Biochemist: What surface of the target, immunity protein 50 of a polymorphic toxin system, does this minibinder cover?

Target: MTLSMEQVSKVSEAFHRFEDGLIISFEFFYLPNEPLAAQVIFHARDHRIKGNVWKKVKVIVGAVEELSAKIKGNQFNSICSGVRILKFDDVWCVEIDGNYDMDADPTSLAQIREDGELYIIGRQIKILEIED

Starting binder: ELPVNIRAKKKGEKKRVKVYVQPDEDSLPDVLSVDIADGEEIYVELKNEDGSKVSALISYDDGEVKAEVKYEDDDDDVEKTVSLQ

The predicted pose of the binder on its target:
Amino acid sequence: MTLSMEQVSKVSEAFHRFEDGLIISFEFFYLPNEPLAAQVIFHARDHRIKGNVWKKVKVIVGAVEELSAKIKGNQFNSICSGVRILKFDDVWCVEIDGNYDMDADPTSLAQIREDGELYIIGRQIKILEIED
Amino acid sequence: ELPVNIRAKKKGEKKRVKVYVQPDEDSLPDVLSVDIADGEEIYVELKNEDGSKVSALISYDDGEVKAEVKYEDDDDDVEKTVSLQ
């Protein structure tokens, strides 16, 4: 179920970290007898394909330990600084459009908690490219 | 009415400003991007394959980022000003 860092990096590179894409949905689920799960759907350009081809990509985080979403009703859904999918020890972090310097990634969960507004921390990650 | 979104993120001592423009809801948004320092004013434009043009005069002054955005095609000439603190 969970992906390797190499597999995650390949998808992230293919979509340029979903930069200039759109956030379609952000959902979390309390299912019976299962750990908390969350998912985000992005609509972004697939840079592996010649031309301006957009795809939807679903990122699923399982065994979620923490998530945060500070969203204002008039906030735009465009992804300006991209999505960072990072691994710290045994946990994954999906950090979306954070207020970090664009030339740097956060180096710890503490930095993400301090400076991020929209992120998911969990032990499992799955990425699905949607063909519709 | 011209759908325009403006975003800005820190990039060293400058800001990277992006203006997202979607003149047709069935089209993918156009993106205008500049790296701008405090006190600067930068003109940027994008000409699409269909002959349409999106342009912006982007300024950064005293913490405010402003963009005067223009969209032109054969039928339309539309403007909108957006800002971000």

Structural biologist: Mostly loops, carrying the target's acidic E19, D20, D97, D101 and D103 alongside F76, S78, C80 and M102, plus W54 on a strand. The binder meets them mainly with its first two strands. All structures and binding effects here are computed rather than measured, so they may be mistaken.

Biochemist: Taking the starting binder as the parent, what does N5H/L28D do?

Structural biologist: Predicted binding is essentially unchanged, so the parent stays. H5, in the first strand, rests on target F76 as asparagine did, and loop residue 28 still meets target W54 despite trading a hydrophobic side chain for an acid.

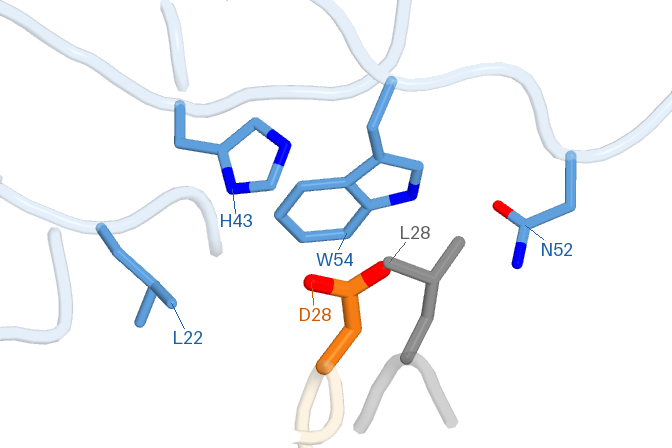
L28D near target N52 and W54, with the old side chain gray, the new one orange and target residues blue. These views use one predicted model apiece and draw its polar contacts as dashes; the text follows the consensus of the predictions, so the two can differ.

Biochemist: How about K9E/Y20K?

Structural biologist: A large predicted loss, with no reliable placement of the binder. The parent's K9 forms a salt bridge with target D97, which glutamate would probably repel. The second strand also loses Y20, whose ring lay against target D20 and S78.

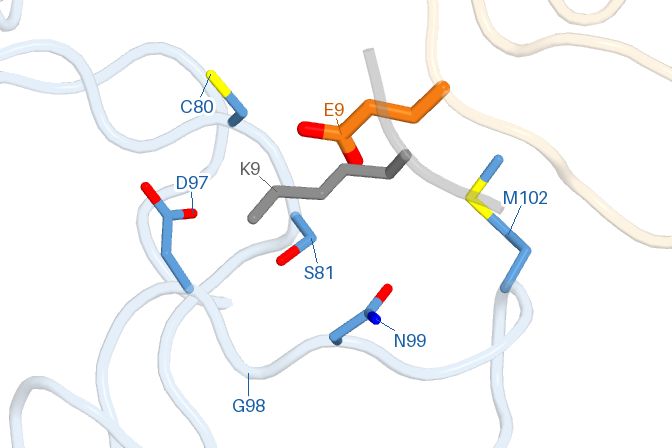
K9E among target C80, D97, N99 and M102.

Biochemist: And N5M/G12Y/K18H?

Structural biologist: The modelled interface deteriorates sharply, leaving the pose uncertain. Mostly neutral histidine is unlikely to replace K18's salt bridges to target E19 and D20. Tyrosine might also strain the loop where G12's backbone hydrogen-bonds to target D101, but the mutations cannot be separated.

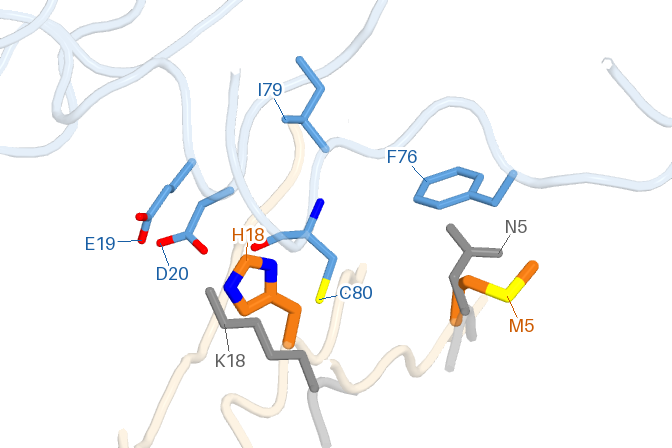
K18H and N5M with target E19, D20 and F76.

Biochemist: What happens with N5K/Y20T?

Structural biologist: It is expected to be a much weaker binder, without a dependable pose. Threonine is probably too short to reproduce Y20's hydrogen bond to target D20, while lysine puts a charge where N5 touched target F76.

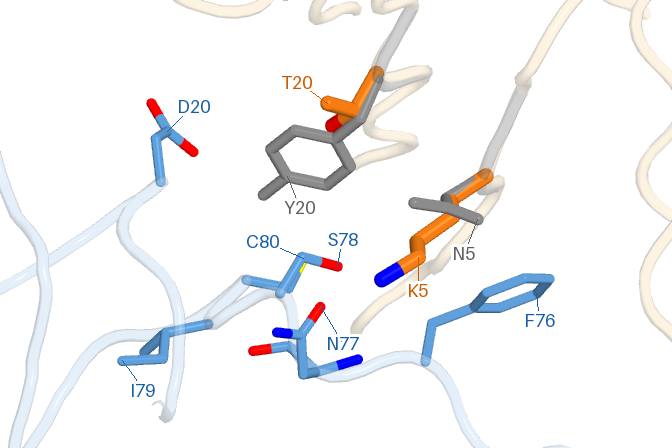
Y20T and N5K, overlaid on the earlier design's pose, near target D20, F76 and S78.

Biochemist: What of K9R/Y20V/V31Q?

Structural biologist: That is predicted to weaken binding. R9 keeps the salt bridge to target D97 but loses lysine's hydrogen bonds. V20 touches target S78 but no longer D20, and binder K18 loses target E19. Q31, in the third strand, adds a hydrogen bond to target D20's backbone, apparently too little compensation.

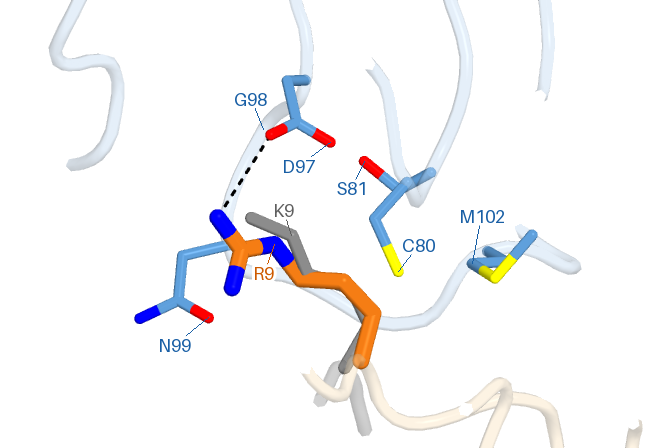
K9R beside target S81, D97 and N99.

Biochemist: How does R7Y/Y20H/L28F fare?

Structural biologist: The predicted loss is large, and the binder cannot be placed with confidence. Tyrosine cannot supply R7's salt bridge to target D97, and histidine offers less surface than Y20. Either could matter; phenylalanine's effect at target W54 is unresolved.

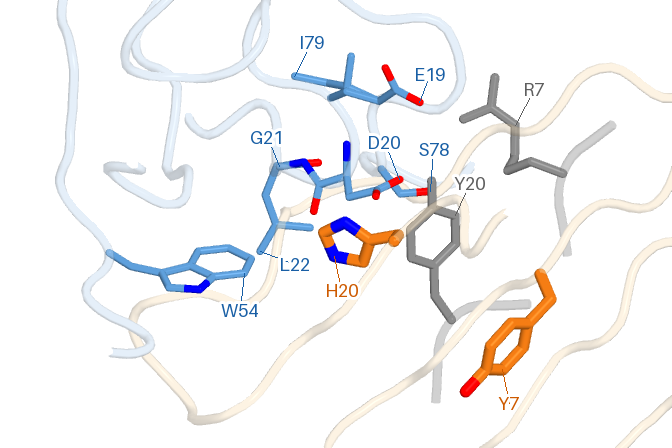
R7Y and Y20H, overlaid on the earlier design's pose, near target D20 and S78.

Biochemist: And R7K/R16L?

Structural biologist: No real change is predicted. K7 preserves the salt bridge to target D97 and hydrogen-bonds to the backbone of target F76 as well as S78. In the second strand, residue 16 trades target M102 for C80 and Y100, while binder K9 and K10 lose links to M102. These changes may cancel.

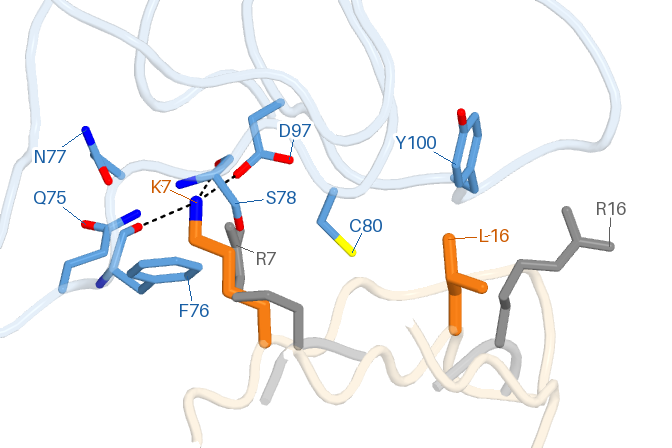
R7K and R16L with target F76, S78, D97 and Y100.

Biochemist: What does R7Q/K11R/Y20R give?

Structural biologist: A far weaker binder is expected, with no trustworthy pose. R11 retains the charge that paired K11 with target D103, so I suspect the neutral glutamine at 7, the missing ring at 20, or both.

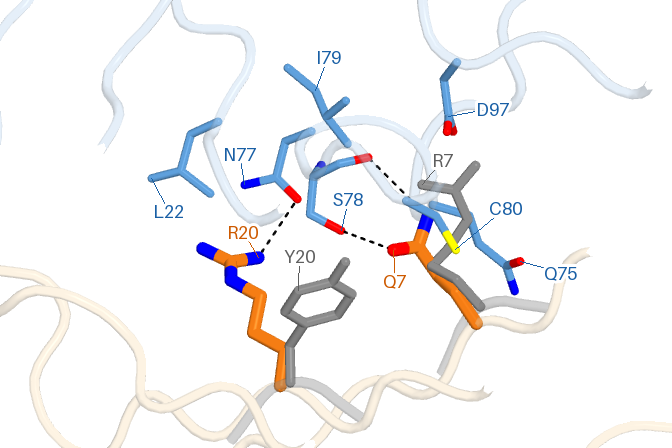
R7Q and Y20R near target S78, I79 and D97.

Biochemist: What about R7I/K10E/Y20H?

Structural biologist: This is predicted to weaken binding greatly, and the pose is unresolved. Isoleucine removes R7's charge pairing with target D97, glutamate brings an acid to where K10 lay against target D101, and Y20 is gone again. Each is a plausible cost.

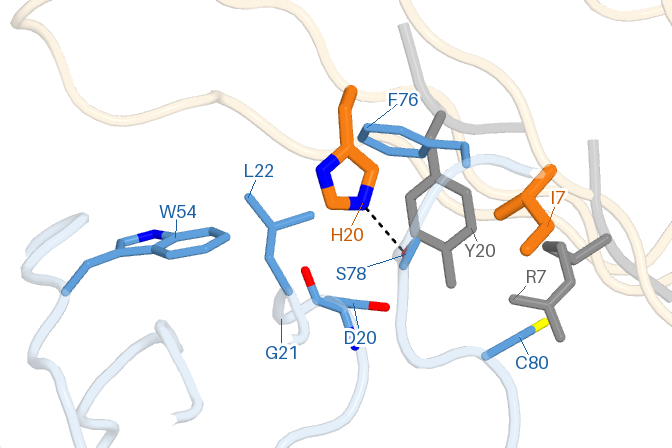
Y20H and R7I near target D20, S78 and C80.

Biochemist: And K11Y/R16Y/L28F?

Structural biologist: Predicted binding holds about level. Y11 gives up the salt bridge to target D103 and only grazes Y100 and D101. Y16 moves from target M102 to C80, and F28 stays on target W54. That salt bridge therefore seems dispensable here.

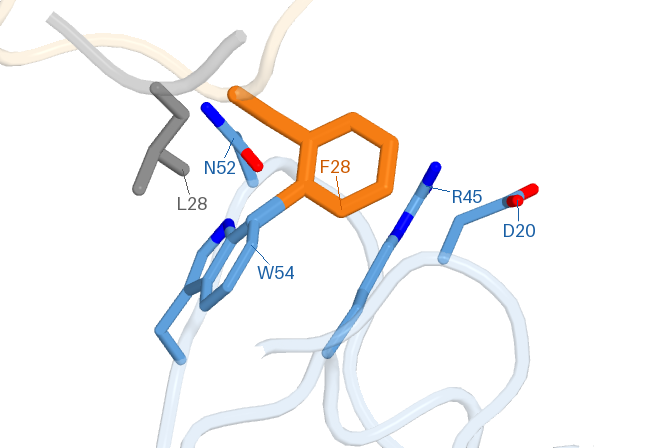
L28F beside target R45, N52 and W54.

Biochemist: What comes of N5H/Y20W?

Structural biologist: A predicted gain, and this design becomes the parent. W20 gives up tyrosine's hydrogen bond to target D20 but lies across target S78 and I79. H5 stays on target F76, and both H5 and R7 gain hydrogen bonds to S78. The broader ring may fit this patch better, though histidine could share the credit.

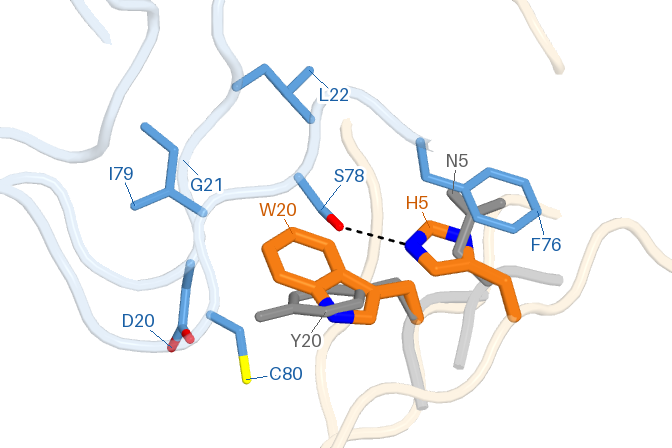
Y20W and N5H with target F76, S78 and I79.

Biochemist: How does R7K/K10P/Q22F compare?

Structural biologist: The modelled interface improves, so all three are carried forward. K7 keeps target D97 and adds a hydrogen bond to target F76's backbone. P10 retains the backbone hydrogen bond with target M102 and also touches N99. Loop residue 22, previously without a steady partner, now meets F76, as does binder W20. Extra nonpolar packing may outweigh H5's lost hydrogen bond to target S78.

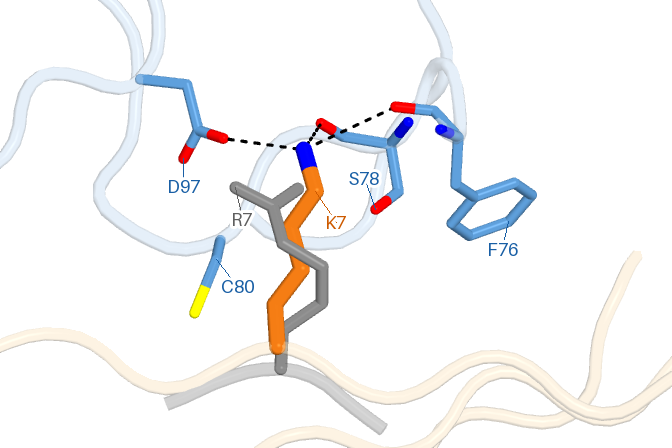
R7K with target F76, S78, C80 and D97.

Biochemist: And K11R/K18P?

Structural biologist: Here the modelled interface deteriorates. P18 touches only target C80, losing the salt bridges to E19 and D20. The binder shifts, and R11 pairs with target E19 instead of D103. Proline lacks both charge and a backbone NH, so it probably suits this strand position poorly.

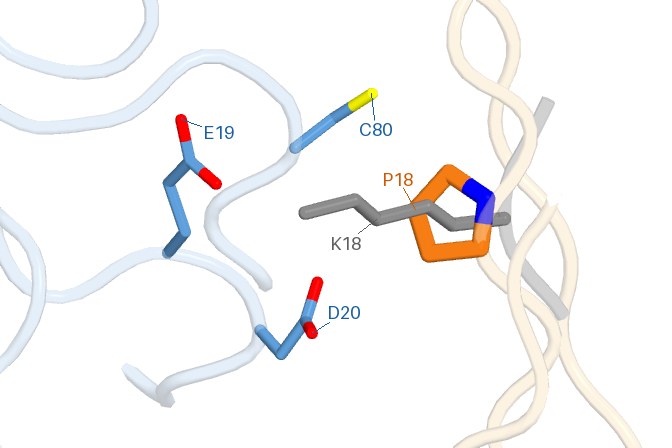
K18P near target E19, D20 and C80.

Biochemist: What about K9R/P10R?

Structural biologist: There is little predicted difference, and the parent stands. R9 maintains the salt bridge to target D97 but loses the hydrogen bond to N99. R10 adds a salt bridge to target D101 and keeps the backbone link to M102. Extra positive charge brings no evident benefit.

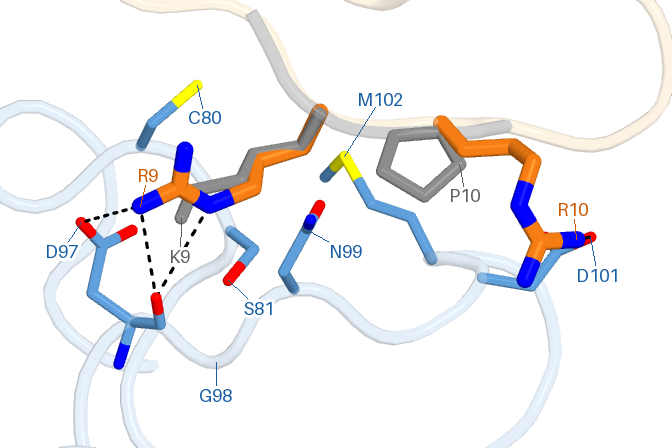
K9R and P10R with target D97, D101 and M102.

Biochemist: How does L28P/D61I do?

Structural biologist: It is expected to be a stronger binder and becomes the parent. P28 sits against target W54 as leucine did, and residue 61, in the fifth strand, has no steady target contact either way. Binder H5 regains target S78 and K7 adds packing, while W20 and F22 leave target F76. Proline may stiffen the loop, but the contacts do not clearly explain the gain.

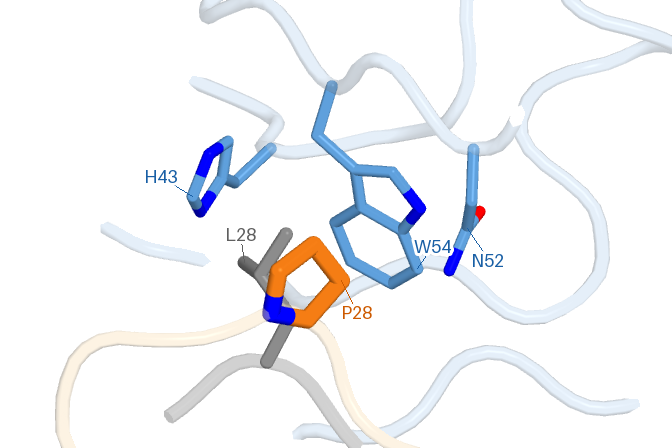
L28P near target H43, N52 and W54.

Biochemist: And I6M/R16H?

Structural biologist: A loss is predicted. Residue 6, in the first strand, gives up its faint touch on target F76, while H16 still meets target M102. The shifts around target F76 and S78 just described largely reverse. Leucine and tyrosine were tolerated at 16, so lost charge alone is an unlikely explanation.

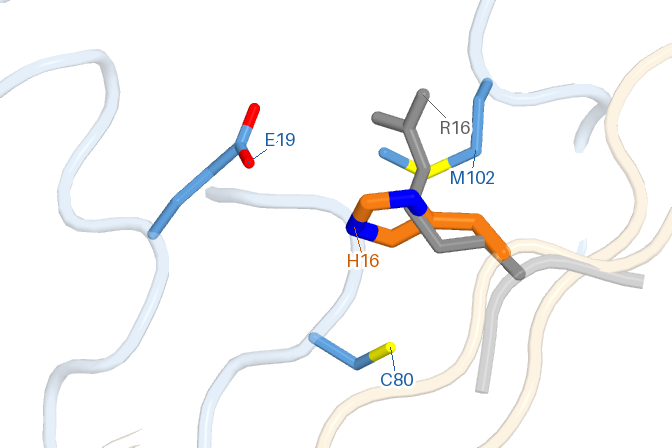
R16H near target E19, C80 and M102.

Biochemist: Which design is best overall?

Structural biologist: The one carrying N5H/R7K/K10P/Y20W/Q22F/L28P/D61I. It is predicted to bind far more strongly than the start, with a confidently modelled interface.

Final binder: ELPVHIKAKPKGEKKRVKVWVFPDEDSPPDVLSVDIADGEEIYVELKNEDGSKVSALISYIDGEVKAEVKYEDDDDDVEKTVSLQ

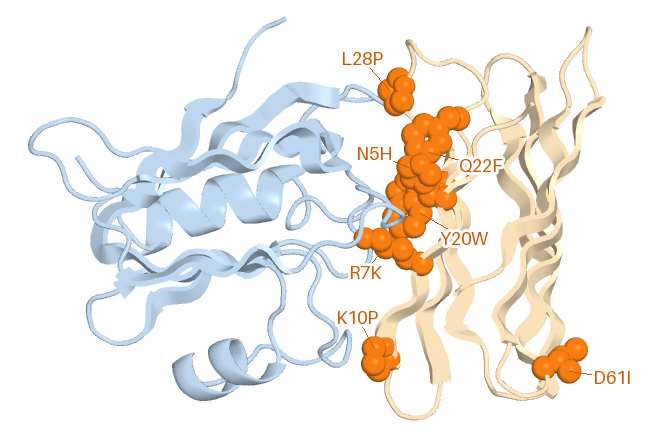
The final complex, with the target pale blue, the binder pale orange and side chains that differ from the start as orange spheres.

Biochemist: So what does this target want from a binder?

Structural biologist: The predictions favor positive side chains at binder positions 7 and 9, facing target D97, and lysine at 18, facing target E19 and D20. They favor a large aromatic at 20, with tryptophan covering target S78, I79 and C80. In the best design, H5 meets target F76 and S78, P10 holds a backbone link to target M102, F22 touches target L22, and P28 rests on target W54. Positions 11, 16 and 28 appear more forgiving.

Avoid an acid at 9, uncharged residues at 7 or 18, and smaller or positively charged residues at 20. Every design with such a mutation is predicted to bind more weakly, although mutations always came in combination, so each position's role remains an inference.